The starting design was a 90-residue helical minibinder that sat with its second, third and fourth helices against a bacterial toxin YdaT domain-containing protein from Methylophilaceae. All structures and binding outcomes described here were computed, not measured.

Target sequence, possibly one domain of the protein: MRKNSQTLIAALRIAVNTWRRREGWSRESVAQQIADIYHQGSGPVVTGLKFDPPTHDIYQRAHVNADRIFRWLDDETKDTNLLPANVLPYLLAVLPDDLRVQVANALLEPAGLGVRVMALSSDHDLAHALQHVAREGGEAVAAMASLLDGTTPDELQAARQELTESAAAVEAALGIVEAKLVGAGS

Starting binder sequence: SEEEKIEAEIQAELDAIQKKVEDVRAKAPSMSKEERFKAVFQLFKEAHDVAQKYKGKMTDEQMAMSDELRQEAYKIDPAAIAAALKQYGQ

This is the structural model for those sequences.
Amino acid sequence: MRKNSQTLIAALRIAVNTWRRREGWSRESVAQQIADIYHQGSGPVVTGLKFDPPTHDIYQRAHVNADRIFRWLDDETKDTNLLPANVLPYLLAVLPDDLRVQVANALLEPAGLGVRVMALSSDHDLAHALQHVAREGGEAVAAMASLLDGTTPDELQAARQELTESAAAVEAALGIVEAKLVGAGS
Amino acid sequence: SEEEKIEAEIQAELDAIQKKVEDVRAKAPSMSKEERFKAVFQLFKEAHDVAQKYKGKMTDEQMAMSDELRQEAYKIDPAAIAAALKQYGQ
């Protein structure tokens, strides 16, 4: 059995690249969004780092910031200029929920911990949660059904993944229900 | 496979943009400022449009090539690319 230990930096690099591929964004656009969240969250006060050299045009500022950020995420060719730990929350904050959870779990899995997305933003609704539970539940049932004819390692790994995703969907739906119970004055 | 066909389509569009970047670079000394600005702005727009058309389907290498094309266009006319970034938000 091959042990495949993914570093936090690698997980974060993969998540950031997946995110920008989904959106079709350049490195400069991604860096600008990271810098925006970082400054909105008082990042320079918290960390002592700044992303806004005032003498450059908008593209060059974004390019300089992109070089810095993506160099921080490159642990394959460099090992002396990695991401400062106090910047990590701002990179997590910019990611979509699924990628944020993926990185957070990569961080916490060696410690035996996991996370899920807390109750969704104001855009959440019961219909979306129901659809998500139904879809993930169906995939989990299908994966378990495939084990009835025999269990290969690949089938067991697929079943584990689908069951984990189904459990996460149920937990997210429970979070919505719990939030509504609190709002009802229970 | 369908993924290989889409990857090849993306690569062909990026290669075409790269050829246009090289052509504009060669012609830039003979262009007016307005002609150069317009040509370089269009290069950014074309790279942006490919990335938007194929959201989620570009390889990491293709994303890097798209980044490089924008950087090469910037070297030809920095003002055009700064304006394009402001307009397209990427």

One end of the interface centred on the target's R20 to G24. From binder helix 2, A51 rested on G24 and Q52 hydrogen-bonded to the backbone of E23 and G24. In the following loop, K55 lay against E23, while the backbones of G56 and M58 hydrogen-bonded to R21. Helix 3 supplied salt bridges from D60 to R21 and from D67 to R20, with M63 lying against both arginines.

Further along helix 3, R70 met the target's S26, Q71 met H63, and Y74 hydrogen-bonded to D57 while leaning on Y59. From helix 4, I81 touched the target's Y59, and L85 touched both I58 and Y59. Each candidate below carried substitutions in the binder and was compared with the baseline, the best design up to that point.

The first candidate, P78H, underperformed by a wide margin in silico. P78, in helix 4, had only grazed the target's D57, and the histidine variant could not be placed reliably on the target. So faint a contact does not explain the loss.

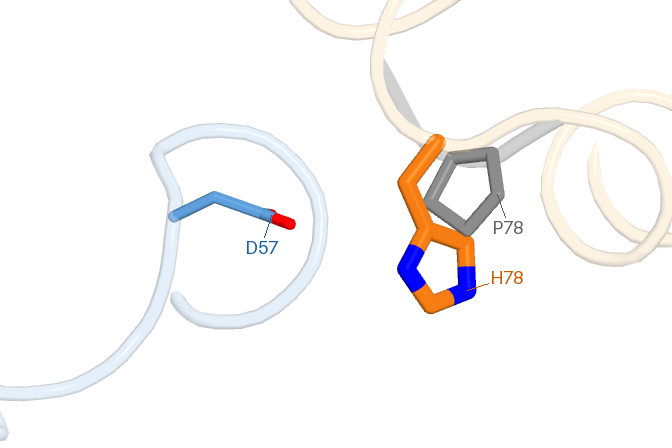
P78H laid onto the earlier design's pose near target D57, with the old side chain in gray, the new one in orange and target residues in blue. In every panel, a dashed line is a polar contact in that particular model; some don't hold up in repeat predictions, and the text doesn't count them.

D67T was expected to reduce affinity sharply. Besides its salt bridge to R20, this helix 3 aspartate lay against the target's R27 and hydrogen-bonded to its backbone, although it was also close to the like-charged E28. The threonine variant had no dependable binding mode. A neutral side chain cannot form the salt bridge, which probably outweighed any relief from repulsion.

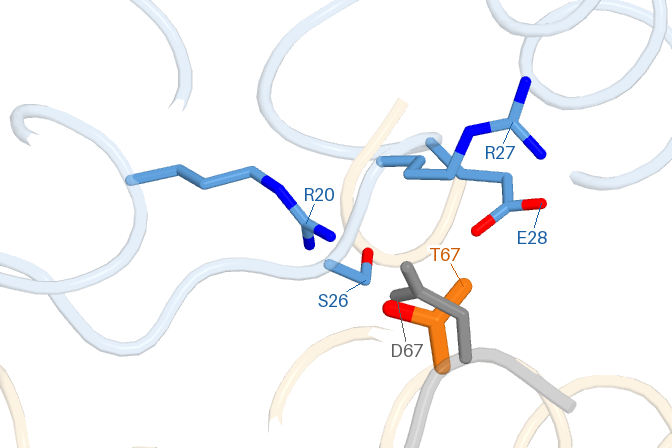
D67T laid onto the earlier design's pose, with target R20, S26, R27 and E28.

Pairing G56F with D60Y also gave a large drop in predicted affinity, and the pose became uncertain. Both original residues had engaged the target's R21, G56 through its backbone and D60 through its charge. Phenylalanine may restrict a loop shape that glycine allows, and tyrosine removes the charge, but the two effects could not be separated.

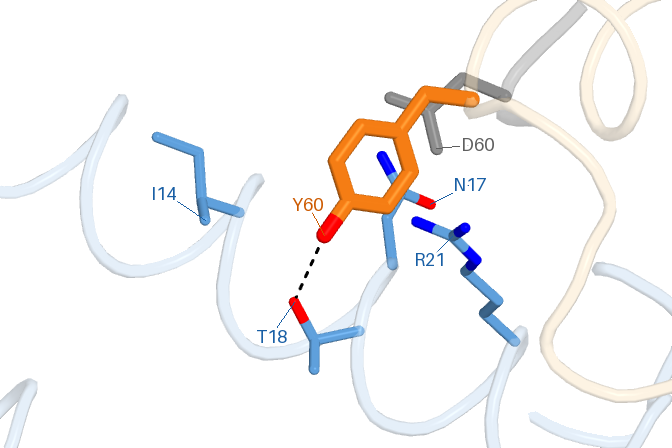
D60Y, with target I14, N17, T18 and R21.

A candidate carrying M58A and G89P fell far below the baseline in silico, with no trustworthy pose. M58 had bonded to R21 through its backbone, which alanine retains, and G89, near the binder's C terminus, had only brushed the target's S29. Lost methionine packing or a stiffened tail could have been responsible, though the contacts established neither.

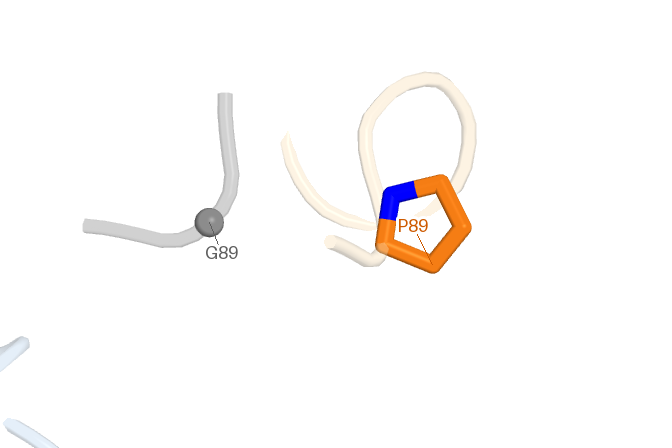
G89P laid onto the earlier design's pose, with no target residue near enough to be drawn.

V40I underperformed heavily in the calculations. V40, in helix 2, had no persistent contact with the target, yet adding one methylene group left the complex without a reliable arrangement. The interface contacts offered no explanation.

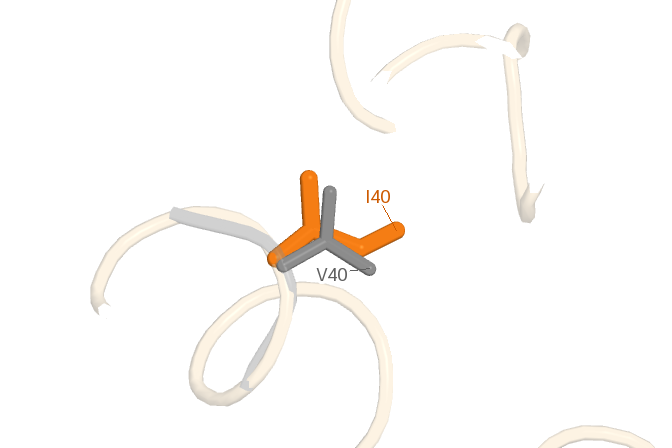
V40I laid onto the earlier design's pose, where no target residue lies close enough to appear.

With I81Q, affinity was expected to fall, though less steeply. The helix 4 isoleucine had rested against the target's Y59, whereas the glutamine variant's position was unresolved. A polar amide is plausibly a poorer partner for that aromatic ring than a branched hydrocarbon.

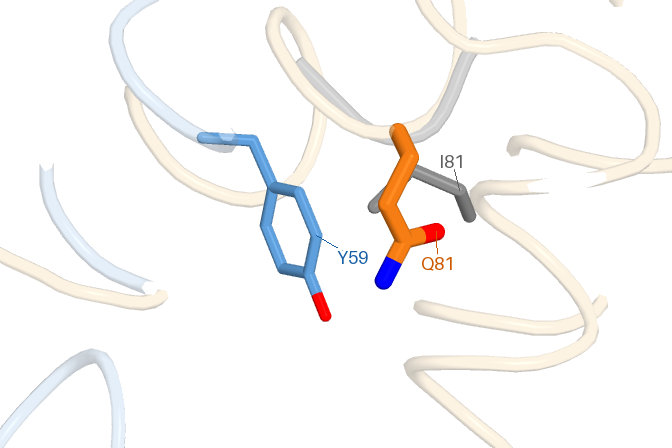
I81Q, with target Y59.

F44Y was expected to enhance affinity greatly. F44, in helix 2, had made no lasting target contact, while tyrosine reached just far enough to brush the target's S26 and S29. Its added hydroxyl may suit these small polar residues, although such light contact does not fully account for so large a gain. This candidate became the baseline.

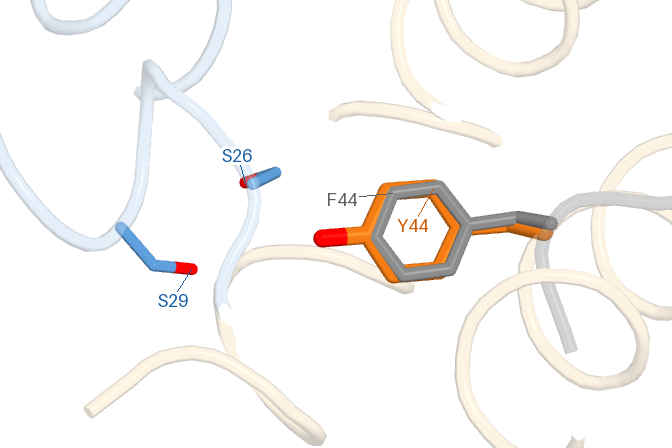
F44Y, with target S26 and S29.

On that background, Q52K with M63H underperformed badly in silico and gave no credible pose. Q52 had hydrogen-bonded to the backbone of the target's E23 and G24, and M63 had lain against R20. Lysine lacks glutamine's amide and brings positive charge toward an arginine-rich patch, while histidine is more rigid and polar than methionine. Either could have done the damage.

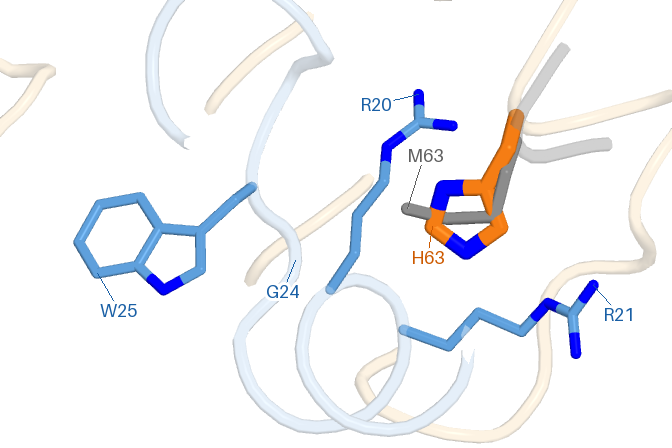
M63H, with target R20, R21, G24 and W25.

Q52T combined with K55L was likewise expected to reduce affinity substantially. Leucine kept the contact that K55 had made with the target's E23, but the short threonine lost the hydrogen bonds of Q52 and found no stable replacement. A new hydrogen bond from the binder's Y74 to the target's Q60 did not compensate. The lost bonds are a likely cause, although removing a positive charge beside E23 may also have mattered.

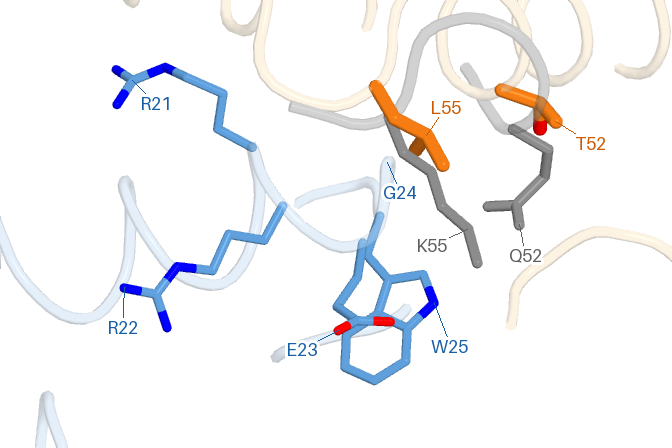
K55L and Q52T, with target R21, R22, E23, G24 and W25.

For D60L with L85K, the computed result was far poorer than the baseline, and the binder had no well-defined placement. The first substitution removed the charge that paired with the target's R21. The second put a charged side chain where leucine had nestled against the target's Q32 and Y59. Both ends of the interface were altered, so neither could be blamed alone.

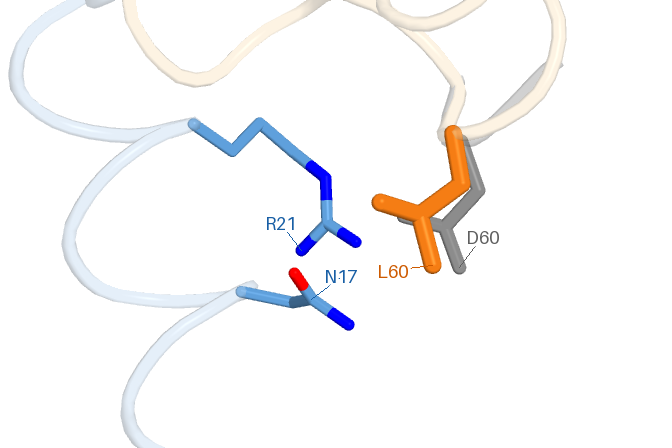
D60L laid onto the earlier design's pose, with target N17 and R21.

L69M together with I81G underperformed in silico. Position 69, in helix 3, made no regular target contact with either side chain. Glycine at 81 reduced the packing against the target's Y59 to a faint touch, while the binder's G89 gained a backbone hydrogen bond to S29. Glycine also tends to destabilize helices, and the result agreed with I81Q in suggesting a need for a nonpolar side chain here, though L69M may have contributed.

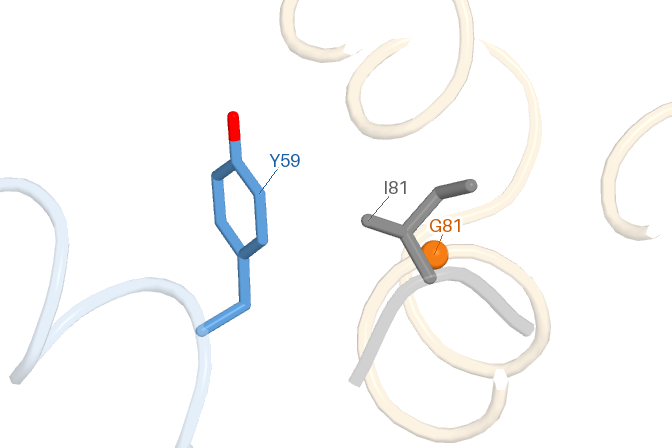
I81G, with target Y59.

Q71D left the expected affinity essentially unchanged. The helix 3 glutamine had lain against the target's H63, and the shorter aspartate only skimmed H63 and Y59. That contact apparently contributed little, and the baseline kept Q71.

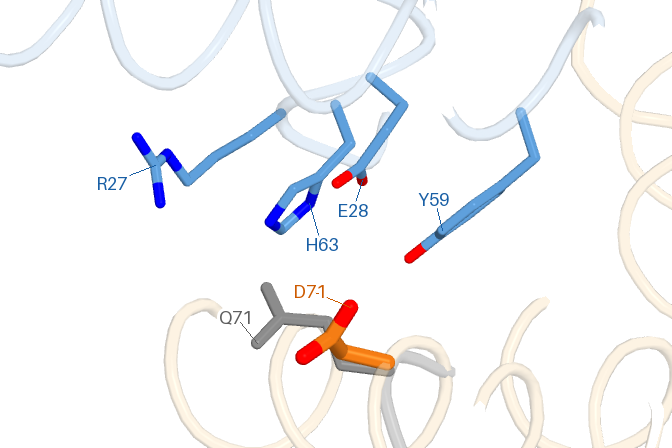
Q71D, with target R27, E28, Y59 and H63.

P78H combined with I81V outperformed the baseline in silico. Histidine lightly touched the target's D57, where the baseline's proline had no consistent contact, and valine preserved the nonpolar packing against Y59. Elsewhere, the binder's M63 gained contact with G24, while M58 lost its backbone bond to R21. P78H alone had fared very poorly in the starting design, so its effect may depend on V81 or Y44, or valine may have supplied the gain. Both substitutions were carried forward.

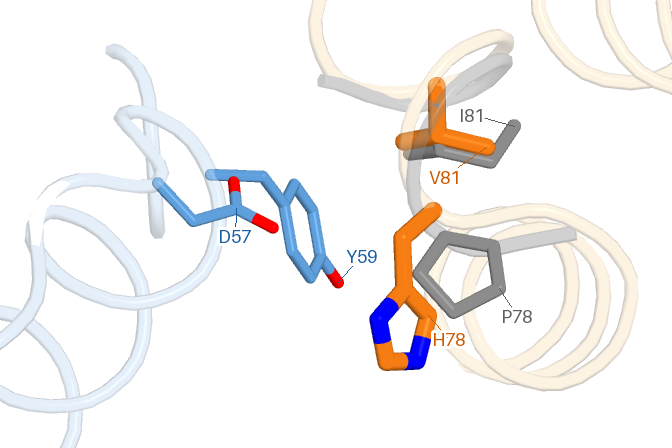
I81V and P78H, with target D57 and Y59.

A large loss of affinity was predicted for K55W with G89N, whose pose could not be settled. K55 had lain along the target's E23, and G89 had been in marginal contact with S29. Tryptophan is bulky and gives up the positive charge, while asparagine reduces the tail's freedom, but the candidate did not show which mattered.

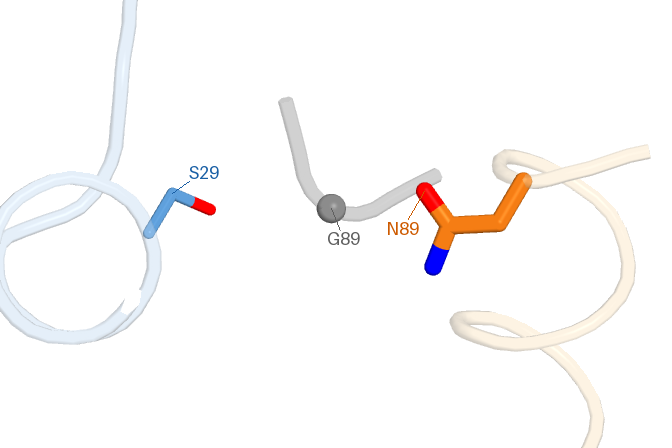
G89N laid onto the earlier design's pose, with target S29.

R70I with L85F was expected to enhance affinity. In helix 3, arginine had contacted the target's S26, whereas isoleucine settled against Y59. In helix 4, phenylalanine kept leucine's contacts with I58 and Y59 and extended to E28, S29 and A62. The binder's K55 also reached R22, Y74 reached Q60, and M58 regained its bond to R21, while M63 lost contact with G24. Fuller nonpolar packing around Y59 probably explains the advantage, which belonged to the pair. Both entered the baseline.

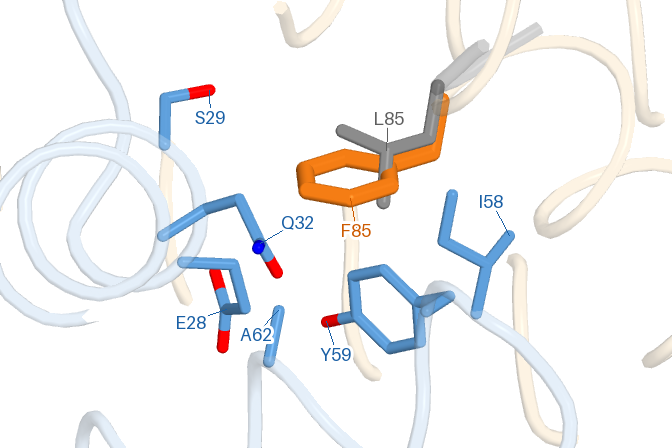
L85F, with target E28, S29, Q32, I58, Y59 and A62.

D67H underperformed severely in silico. Histidine kept none of the aspartate's interactions with the target's R20 and R27, and the binder shifted, losing the contacts of A51 with G24, K55 with R22 and M58 with R21. Taken with D67T, this suggested that the carboxylate helps hold the whole binder in register.

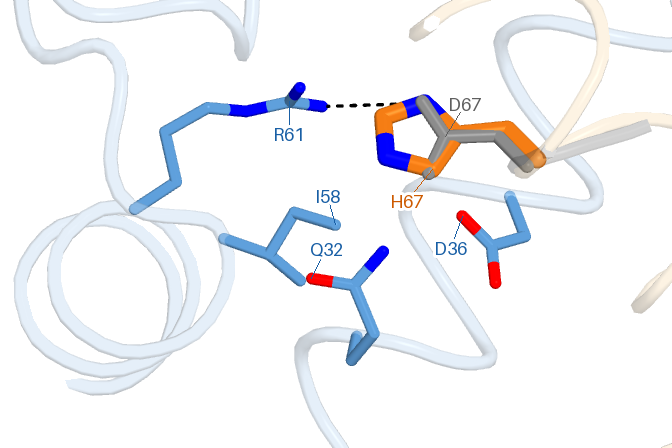
D67H, with the old binder laid onto the new pose and target Q32, D36, I58 and R61 drawn.

F85A was expected to reduce affinity considerably. The broad contact of the phenylalanine ring, spanning the target's E28, S29, I58, Y59 and A62, shrank to a glancing touch on Y59. This single substitution supported the need for bulk at position 85, although it did not reveal how much of the earlier gain had come from L85F.

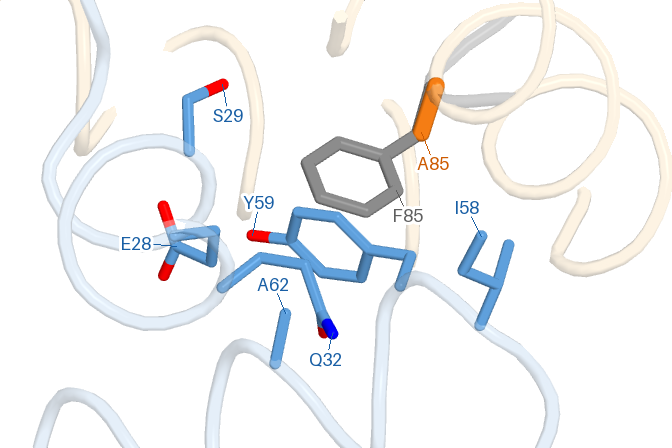
F85A, with target E28, S29, Q32, I58, Y59 and A62.

The best design overall therefore carried F44Y, R70I, P78H, I81V and L85F. It far outperformed the starting design in silico, and its interface was predicted with confidence.

Final binder sequence: SEEEKIEAEIQAELDAIQKKVEDVRAKAPSMSKEERFKAVFQLYKEAHDVAQKYKGKMTDEQMAMSDELIQEAYKIDHAAVAAAFKQYGQ

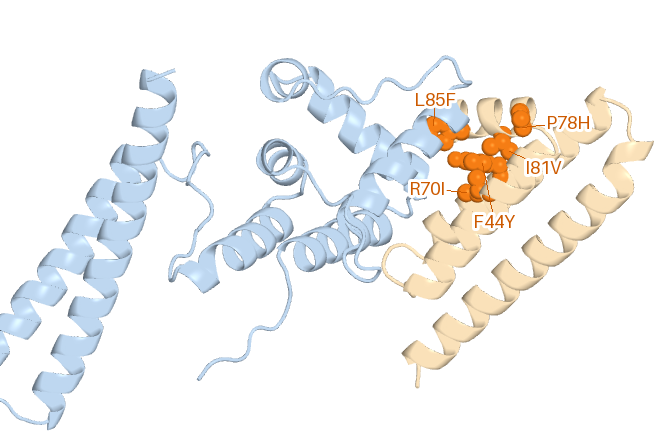
The final complex, with the target in pale blue, the binder in pale orange and side chains that differ from the start as orange spheres.

For this target, the predictions favor a binder that joins a polar anchor to a nonpolar patch. The anchor needs an acidic side chain at binder position 67, facing the target's R20 and the backbone of R27. Paired substitutions also argued, less directly, for keeping D60 against R21, the Q52 amide against the backbone of E23 and G24, and the native loop from K55 to M58. Around the target's I58 and Y59, the favored arrangement was a large aromatic residue at 85 and branched nonpolar residues at 70 and 81, alongside Y74. Tyrosine was strongly preferred to phenylalanine at 44, near S26 and S29, whereas position 71 tolerated an acid. The changes to avoid are removing the charge at 67, shrinking 85, and making 81 polar or stripping its side chain. Even positions with little target contact, such as 40 and 78, call for caution, since single substitutions there brought large predicted losses in the starting design.